# Nanobody mutations against a Pseudonocardia anti-sigma factor antagonist

This site on the anti-sigma factor antagonist from Pseudonocardia mixes greasy side chains with serines and charged residues on a mostly helical surface. A binder must cover the nonpolar parts while leaving polar groups with partners or access to water.

Target sequence: MSDGDHPTMSVAVRQENETTTVVTVQGEVDLLTARQLMDALEQVWLERPQVTCVVIDLSGVTFLGSSGLGVLADLAGRTTSHTPGGIGPAVRLVAPKDNDAVIRPWTTMNLQQILPLHEDVESALAAS

Starting nanobody: QVQLVESGGGLVQAGGSLRLSCAASGRTSGLRAMGWFRRAPGKEREFVATIILSIDFAFYTDSVKGRFTISRDHAKNTVSLQMNSLRPEDTAVYYCAAAKVPYGFDHEDEVDYWGQGTRVTVSA

A model of the two together, with the target as the first chain:
């Protein structure tokens, strides 16, 4: 079964409220799609400067390679409201505990101390 | 335009250590990642290590984990690669790399700027 003309990753953006945007990512985040993810996230900031929080929902991600990890780490590191030199809204990440495609690399790279994962979007929104 | 200049290469006995440095100059504000690739004699250039500049988070190829450490000096726009427990298999020309997209340890086609390389020779 070939998906030659179909994307292996998709990104959906919705406004949760005036200051919060939810970005839902599905599929494989690898070398070929990481640029698309970065561009989509940066577009959110350009189009909506009033946004103070972006929730990135990775629950539909089936593969997360180092290129995707790099994009997510870079965006989160640039956008903390408590870090001098930080730019843009706070970033909160969602991945259920049973999503090994995300949880395993997060744990292996010890990212949870810098970039905590929330169980679901509702939990990410409540953390404010 | 960004220029990358490596230093610190040389000859070392197996088990020894070297520290490579890469200085970035020019229009560096758009860079999101810096790192190192290497090319052994007769082989293709391969990824070694990358650091994501916004958060100082590092990625390594499996064969160097625990032996090599990438770090940066924010004040000097310099990225360093500390190489410990060197093996003859680490013999290569080491290239500094920089990218406008924060890649982990991916294909060289995503590198925007390359240094000229510095030779590391590890003798048995």

All structures and binding changes here are computed predictions, not measurements. Numbering runs sequentially along each chain, without an antibody scheme.

At the start, the binder's CDR1 loop forms salt bridges from R32 to target E42 and D74. CDR2 covers target residues including A73, D74 and M109, while CDR3 reaches target L31, M38 and S67. Each design is compared with the baseline, meaning the best design so far.

## F105W

Q: What happens when binder F105, in CDR3, becomes tryptophan?

A: Predicted binding is much stronger, and this design becomes the baseline. Phenylalanine only grazes target S66, whereas the larger ring rests against it. Binder Y103 gains contact with target M38, and binder G104 gains a backbone hydrogen bond to target S67. Some packing elsewhere is lost, but the loop may be better seated overall.

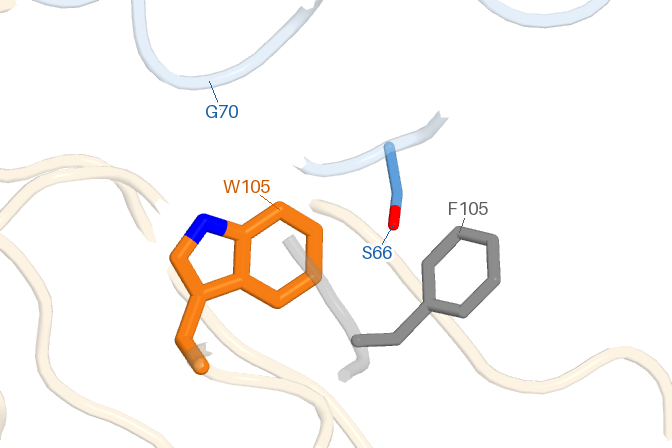
F105W near target S66 and G70, with the old binder laid onto the new pose, the old side chain gray, the new one orange and target residues blue. The close-ups each come from a single predicted structure, whose polar contacts are dashed; some don't hold up in repeat predictions, and the text doesn't count them.

## P102G

Q: How does glycine fare in place of binder P102, in CDR3?

A: Predicted affinity falls sharply. Proline nestles against target M38, G70, V71 and D74, while the mutant cannot be placed reliably. Losing the ring probably costs both packing and loop rigidity.

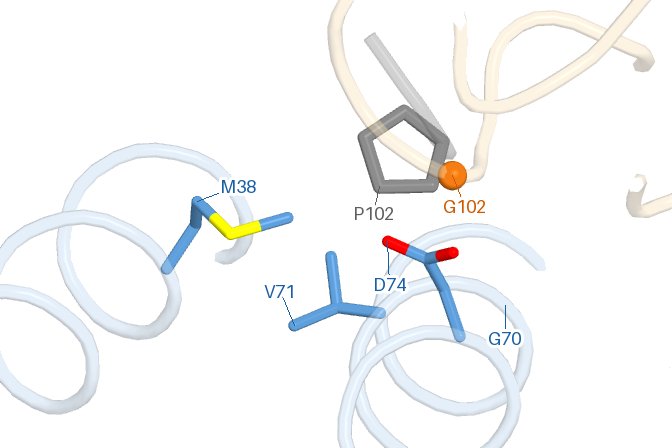
P102G with target M38, G70, V71 and D74.

## P102Y

Q: What does tyrosine do at the same position?

A: It is expected to hurt greatly. No trustworthy pose emerges, but a large aromatic group plausibly cannot fit where compact proline meets the target helices.

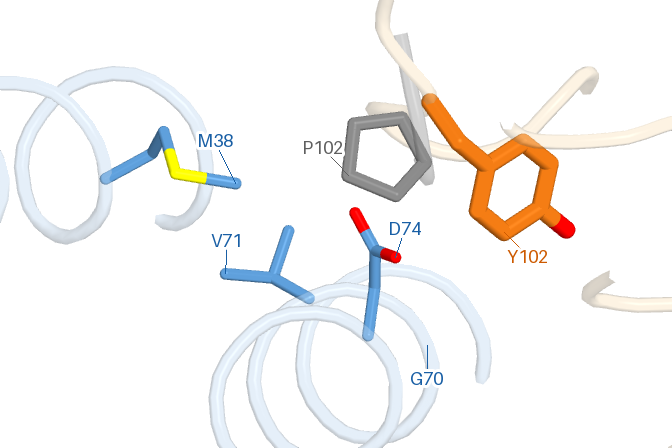
P102Y beside target M38, G70, V71 and D74.

## G104M

Q: What follows from replacing binder G104, in CDR3, with methionine?

A: Predicted binding is weaker. The backbone hydrogen bond to target S67 disappears, and methionine finds no steady partner. Although CDR2 gains some packing, binder Y103 loses its packing against target R35 and M38, suggesting a disturbed loop.

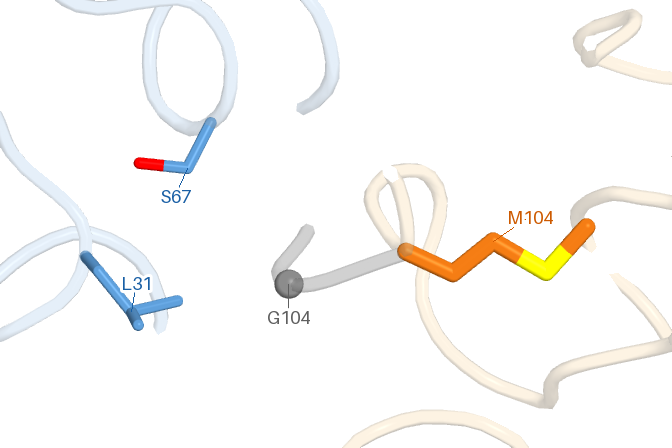
G104M with target L31 and S67.

## I52F

Q: How does phenylalanine compare with binder I52, in CDR2?

A: The predicted effect is negative. Contact shifts from target D74 to G70 and A73, and binder W105 gains a hydrogen bond to the backbone of target S66. Binder P102 loses contact with target G70, however, so the new ring may crowd it.

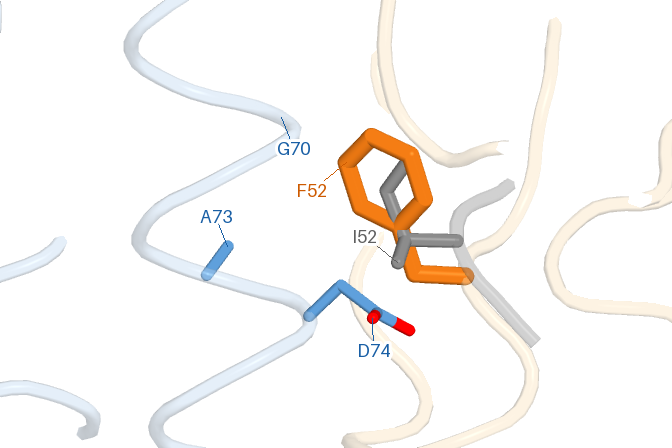
I52F near target G70, A73 and D74.

## E110A

Q: What if binder E110, in CDR3, is shortened to alanine?

A: Predicted binding is about the same, and the baseline stays. The glutamate's contact with target L31 is lost, which suggests it contributes little.

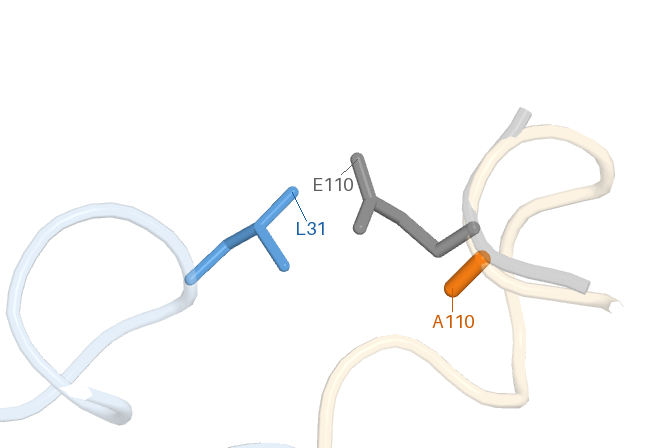
E110A beside target L31.

## H107S

Q: What is the effect of serine at binder H107, also in CDR3?

A: The mutation is predicted to weaken binding greatly. Histidine lies against target L31, whereas serine makes no lasting contact. The ring probably covers this leucine in a way that a small polar group cannot. Thus two residues touching the same leucine can differ widely in importance.

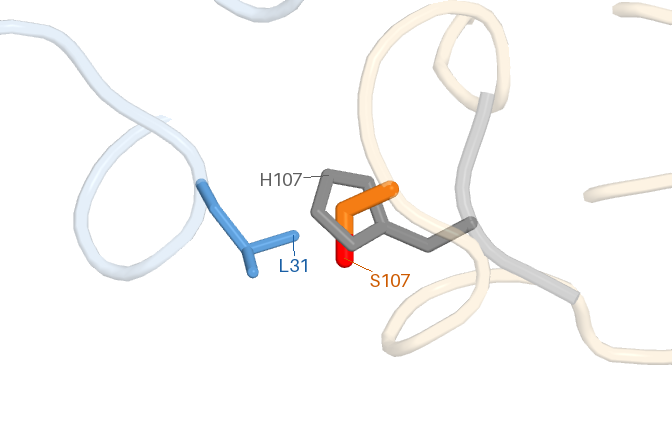
H107S beside target L31.

## G104Q

Q: How does the design respond to glutamine at binder G104?

A: Predicted affinity falls steeply. Glutamine keeps the backbone hydrogen bond to target S67 and reaches target L31, but binder H107 loses its hold on that leucine. As with methionine, an added side chain seems to displace a useful neighbor.

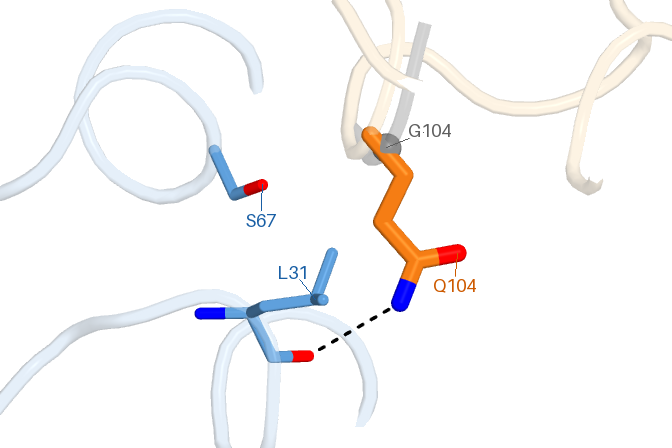
G104Q with target L31 and S67.

## Y103L

Q: What happens when leucine replaces binder Y103, in CDR3?

A: Predicted binding is far weaker. Tyrosine spans target A34, R35, M38, S67 and V71 and hydrogen-bonds to that arginine. The mutant's pose is uncertain, but leucine presumably misses both the ring's breadth and its hydroxyl.

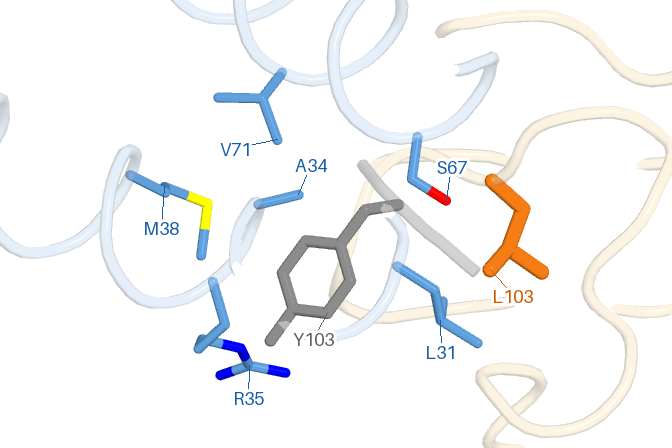
Y103L among target L31, A34, R35, M38, S67 and V71.

## P102N and Y103Q

Q: What do amide side chains do at binder positions 102 and 103 together?

A: The predicted effect is strongly negative, with no dependable pose. Polar amides probably suit target M38 and V71 less well than the original rings do, though the cost cannot be divided between the mutations.

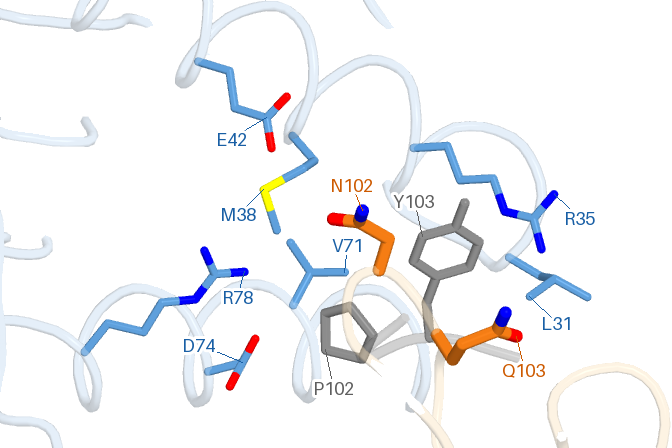
P102N and Y103Q with target residues including R35, M38, V71 and D74.

## A58Y

Q: What comes of enlarging binder A58, in CDR2, to tyrosine?

A: Predicted affinity is essentially unchanged, and the mutation is not kept. Either residue only brushes target M109, so the added bulk apparently goes unused.

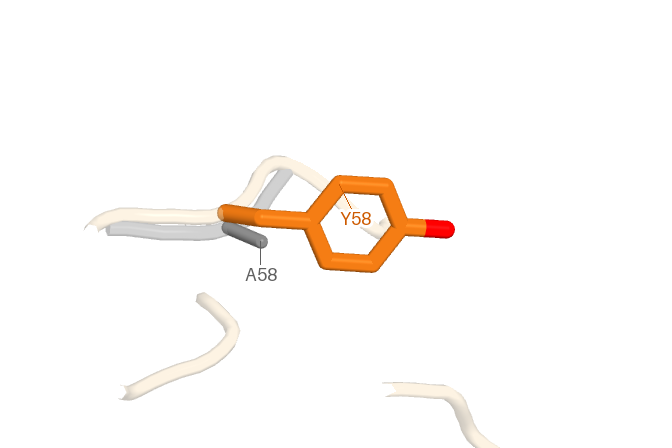
A58Y, with no target residue close enough to draw.

## F57Y and F59Y

Q: What if binder F57 and F59, in CDR2, each gain a hydroxyl?

A: The pair is expected to hurt. Binder Y57 keeps its packing against target M109, L111 and I114 and adds a hydrogen bond to the methionine's backbone. Binder Y59 retains target M109 but loses target L69. Burying hydroxyls in this greasy patch may cost more than the bond returns, though neither mutation is tested alone.

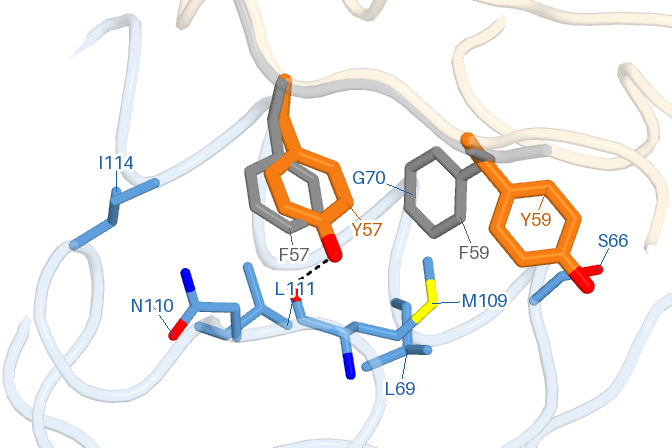
F57Y and F59Y with target residues including L69, M109, L111 and I114.

## I55V and D109E

Q: How does the binder fare with I55V in CDR2 and D109E in CDR3?

A: Predicted affinity rises, and both mutations join the baseline. Valine keeps isoleucine's contacts with target A73, G77 and I114 but not H82, while binder position 109 has no steady contact before or after. Binder F57 now reaches target N110, and contact with target G70 passes from binder P102 to F59. A subtle repacking may be responsible, but neither mutation can be credited alone.

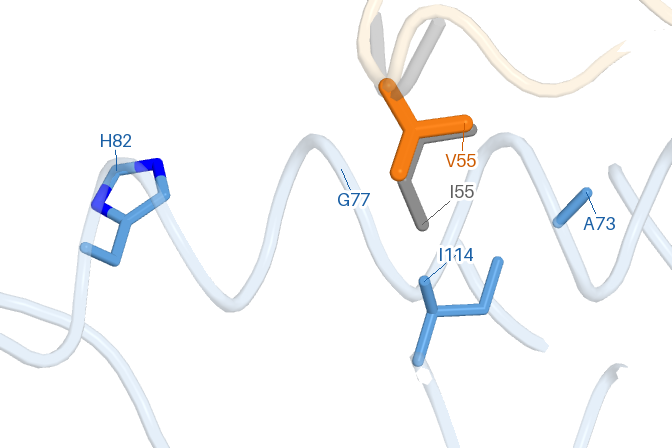
I55V near target A73, G77, H82 and I114.

## P102G with V55 and E109 present

Q: What does glycine at binder P102 do in this baseline?

A: Predicted binding is much weaker. Proline's contacts with target M38, V71 and D74 vanish, and binder V55 loses target A73. This supports the idea that proline helps seat the binder.

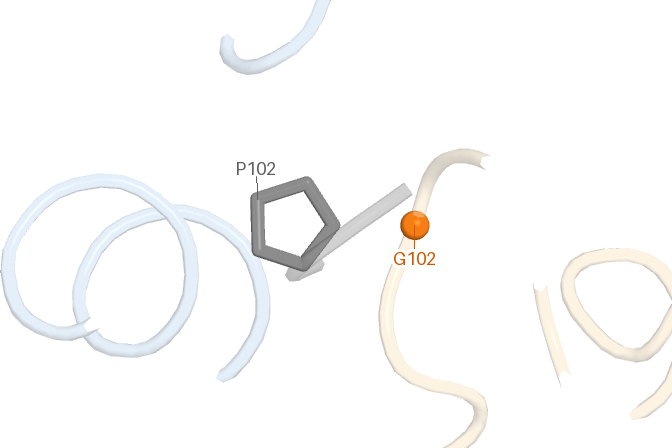
P102G, with the old binder laid onto the new pose and no target residue close enough to draw.

## A99L

Q: What happens when binder A99, in CDR3, becomes leucine?

A: The mutation is predicted to strengthen binding and is carried forward. Neither residue steadily touches the target, so the contacts do not explain the gain.

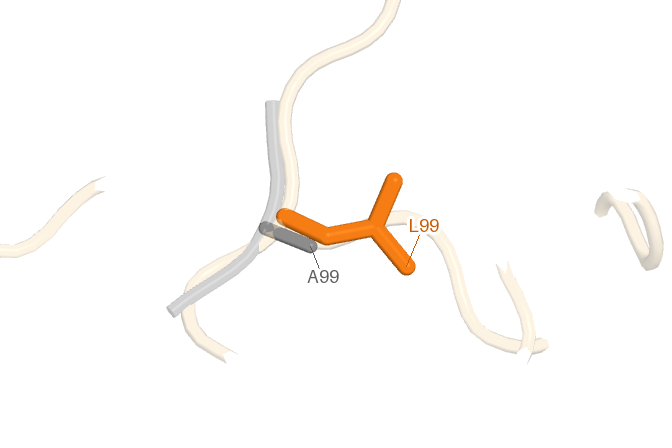
A99L, with no target residue near enough to show.

## P102G and E110A

Q: How do binder mutations P102G and E110A behave together?

A: They are expected to hurt severely. Glycine only skims target G70, V71 and D74, alanine gives up target L31, and binder F59 loses target G70. The earlier single mutations point to P102G as the likely main cause.

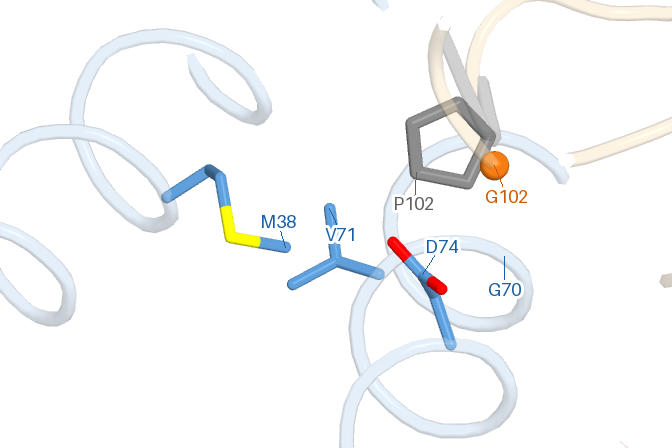
P102G with target M38, G70, V71 and D74.

## D106T

Q: What results from threonine at binder D106, in CDR3?

A: The predicted effect is roughly neutral, so the baseline keeps aspartate. A hydrogen bond to target S66 gives way to a glancing touch. That bond may be worth little because water can replace it.

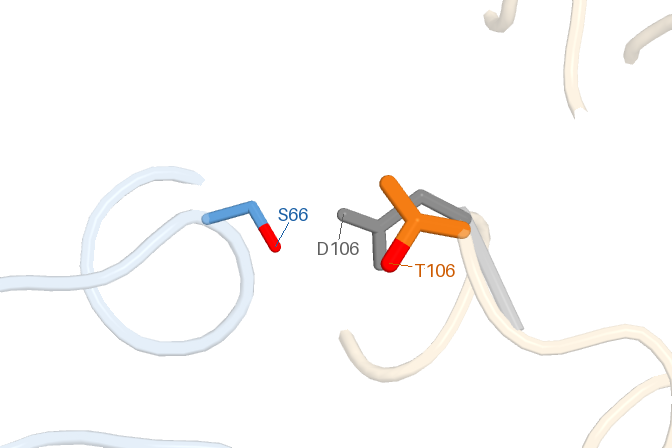
D106T beside target S66.

## What the predictions favor

The best design carries F105W, I55V, D109E and A99L, and its predicted binding is far stronger than that of the start.

Final sequence: QVQLVESGGGLVQAGGSLRLSCAASGRTSGLRAMGWFRRAPGKEREFVATIILSVDFAFYTDSVKGRFTISRDHAKNTVSLQMNSLRPEDTAVYYCAALKVPYGWDHEEEVDYWGQGTRVTVSA

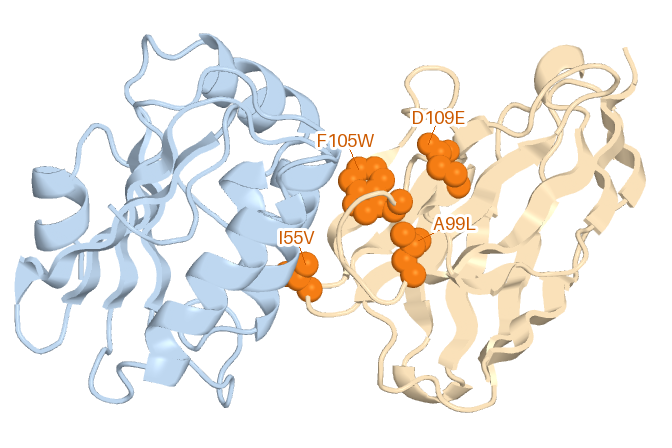
The final complex, with the target pale blue, the binder pale orange and side chains that differ from the start as orange spheres.

In the binder's CDR3, the predictions favor rings arranged around a glycine. Compact P102 and broad Y103 cover target M38 and V71, while binder G104 leaves its neighbors room and bonds to target S67. Binder W105 lies over target S66 and G70, and binder H107 covers target L31.

In CDR2, they favor aliphatic residues at 52 and 55 and phenylalanines at 57 and 59 against the target's nonpolar surface. Binder R32 and S54 provide polar partners for target D74, though neither is varied. Binder L99 and E109 are kept without steady target contact, the latter tested only alongside V55. Binder positions 58, 106 and 110 tolerate the substitutions tried.

The predictions disfavor replacing binder P102, stripping the ring from 103 or 107, adding bulk at 104 or 52, and putting hydroxyls on 57 and 59 together.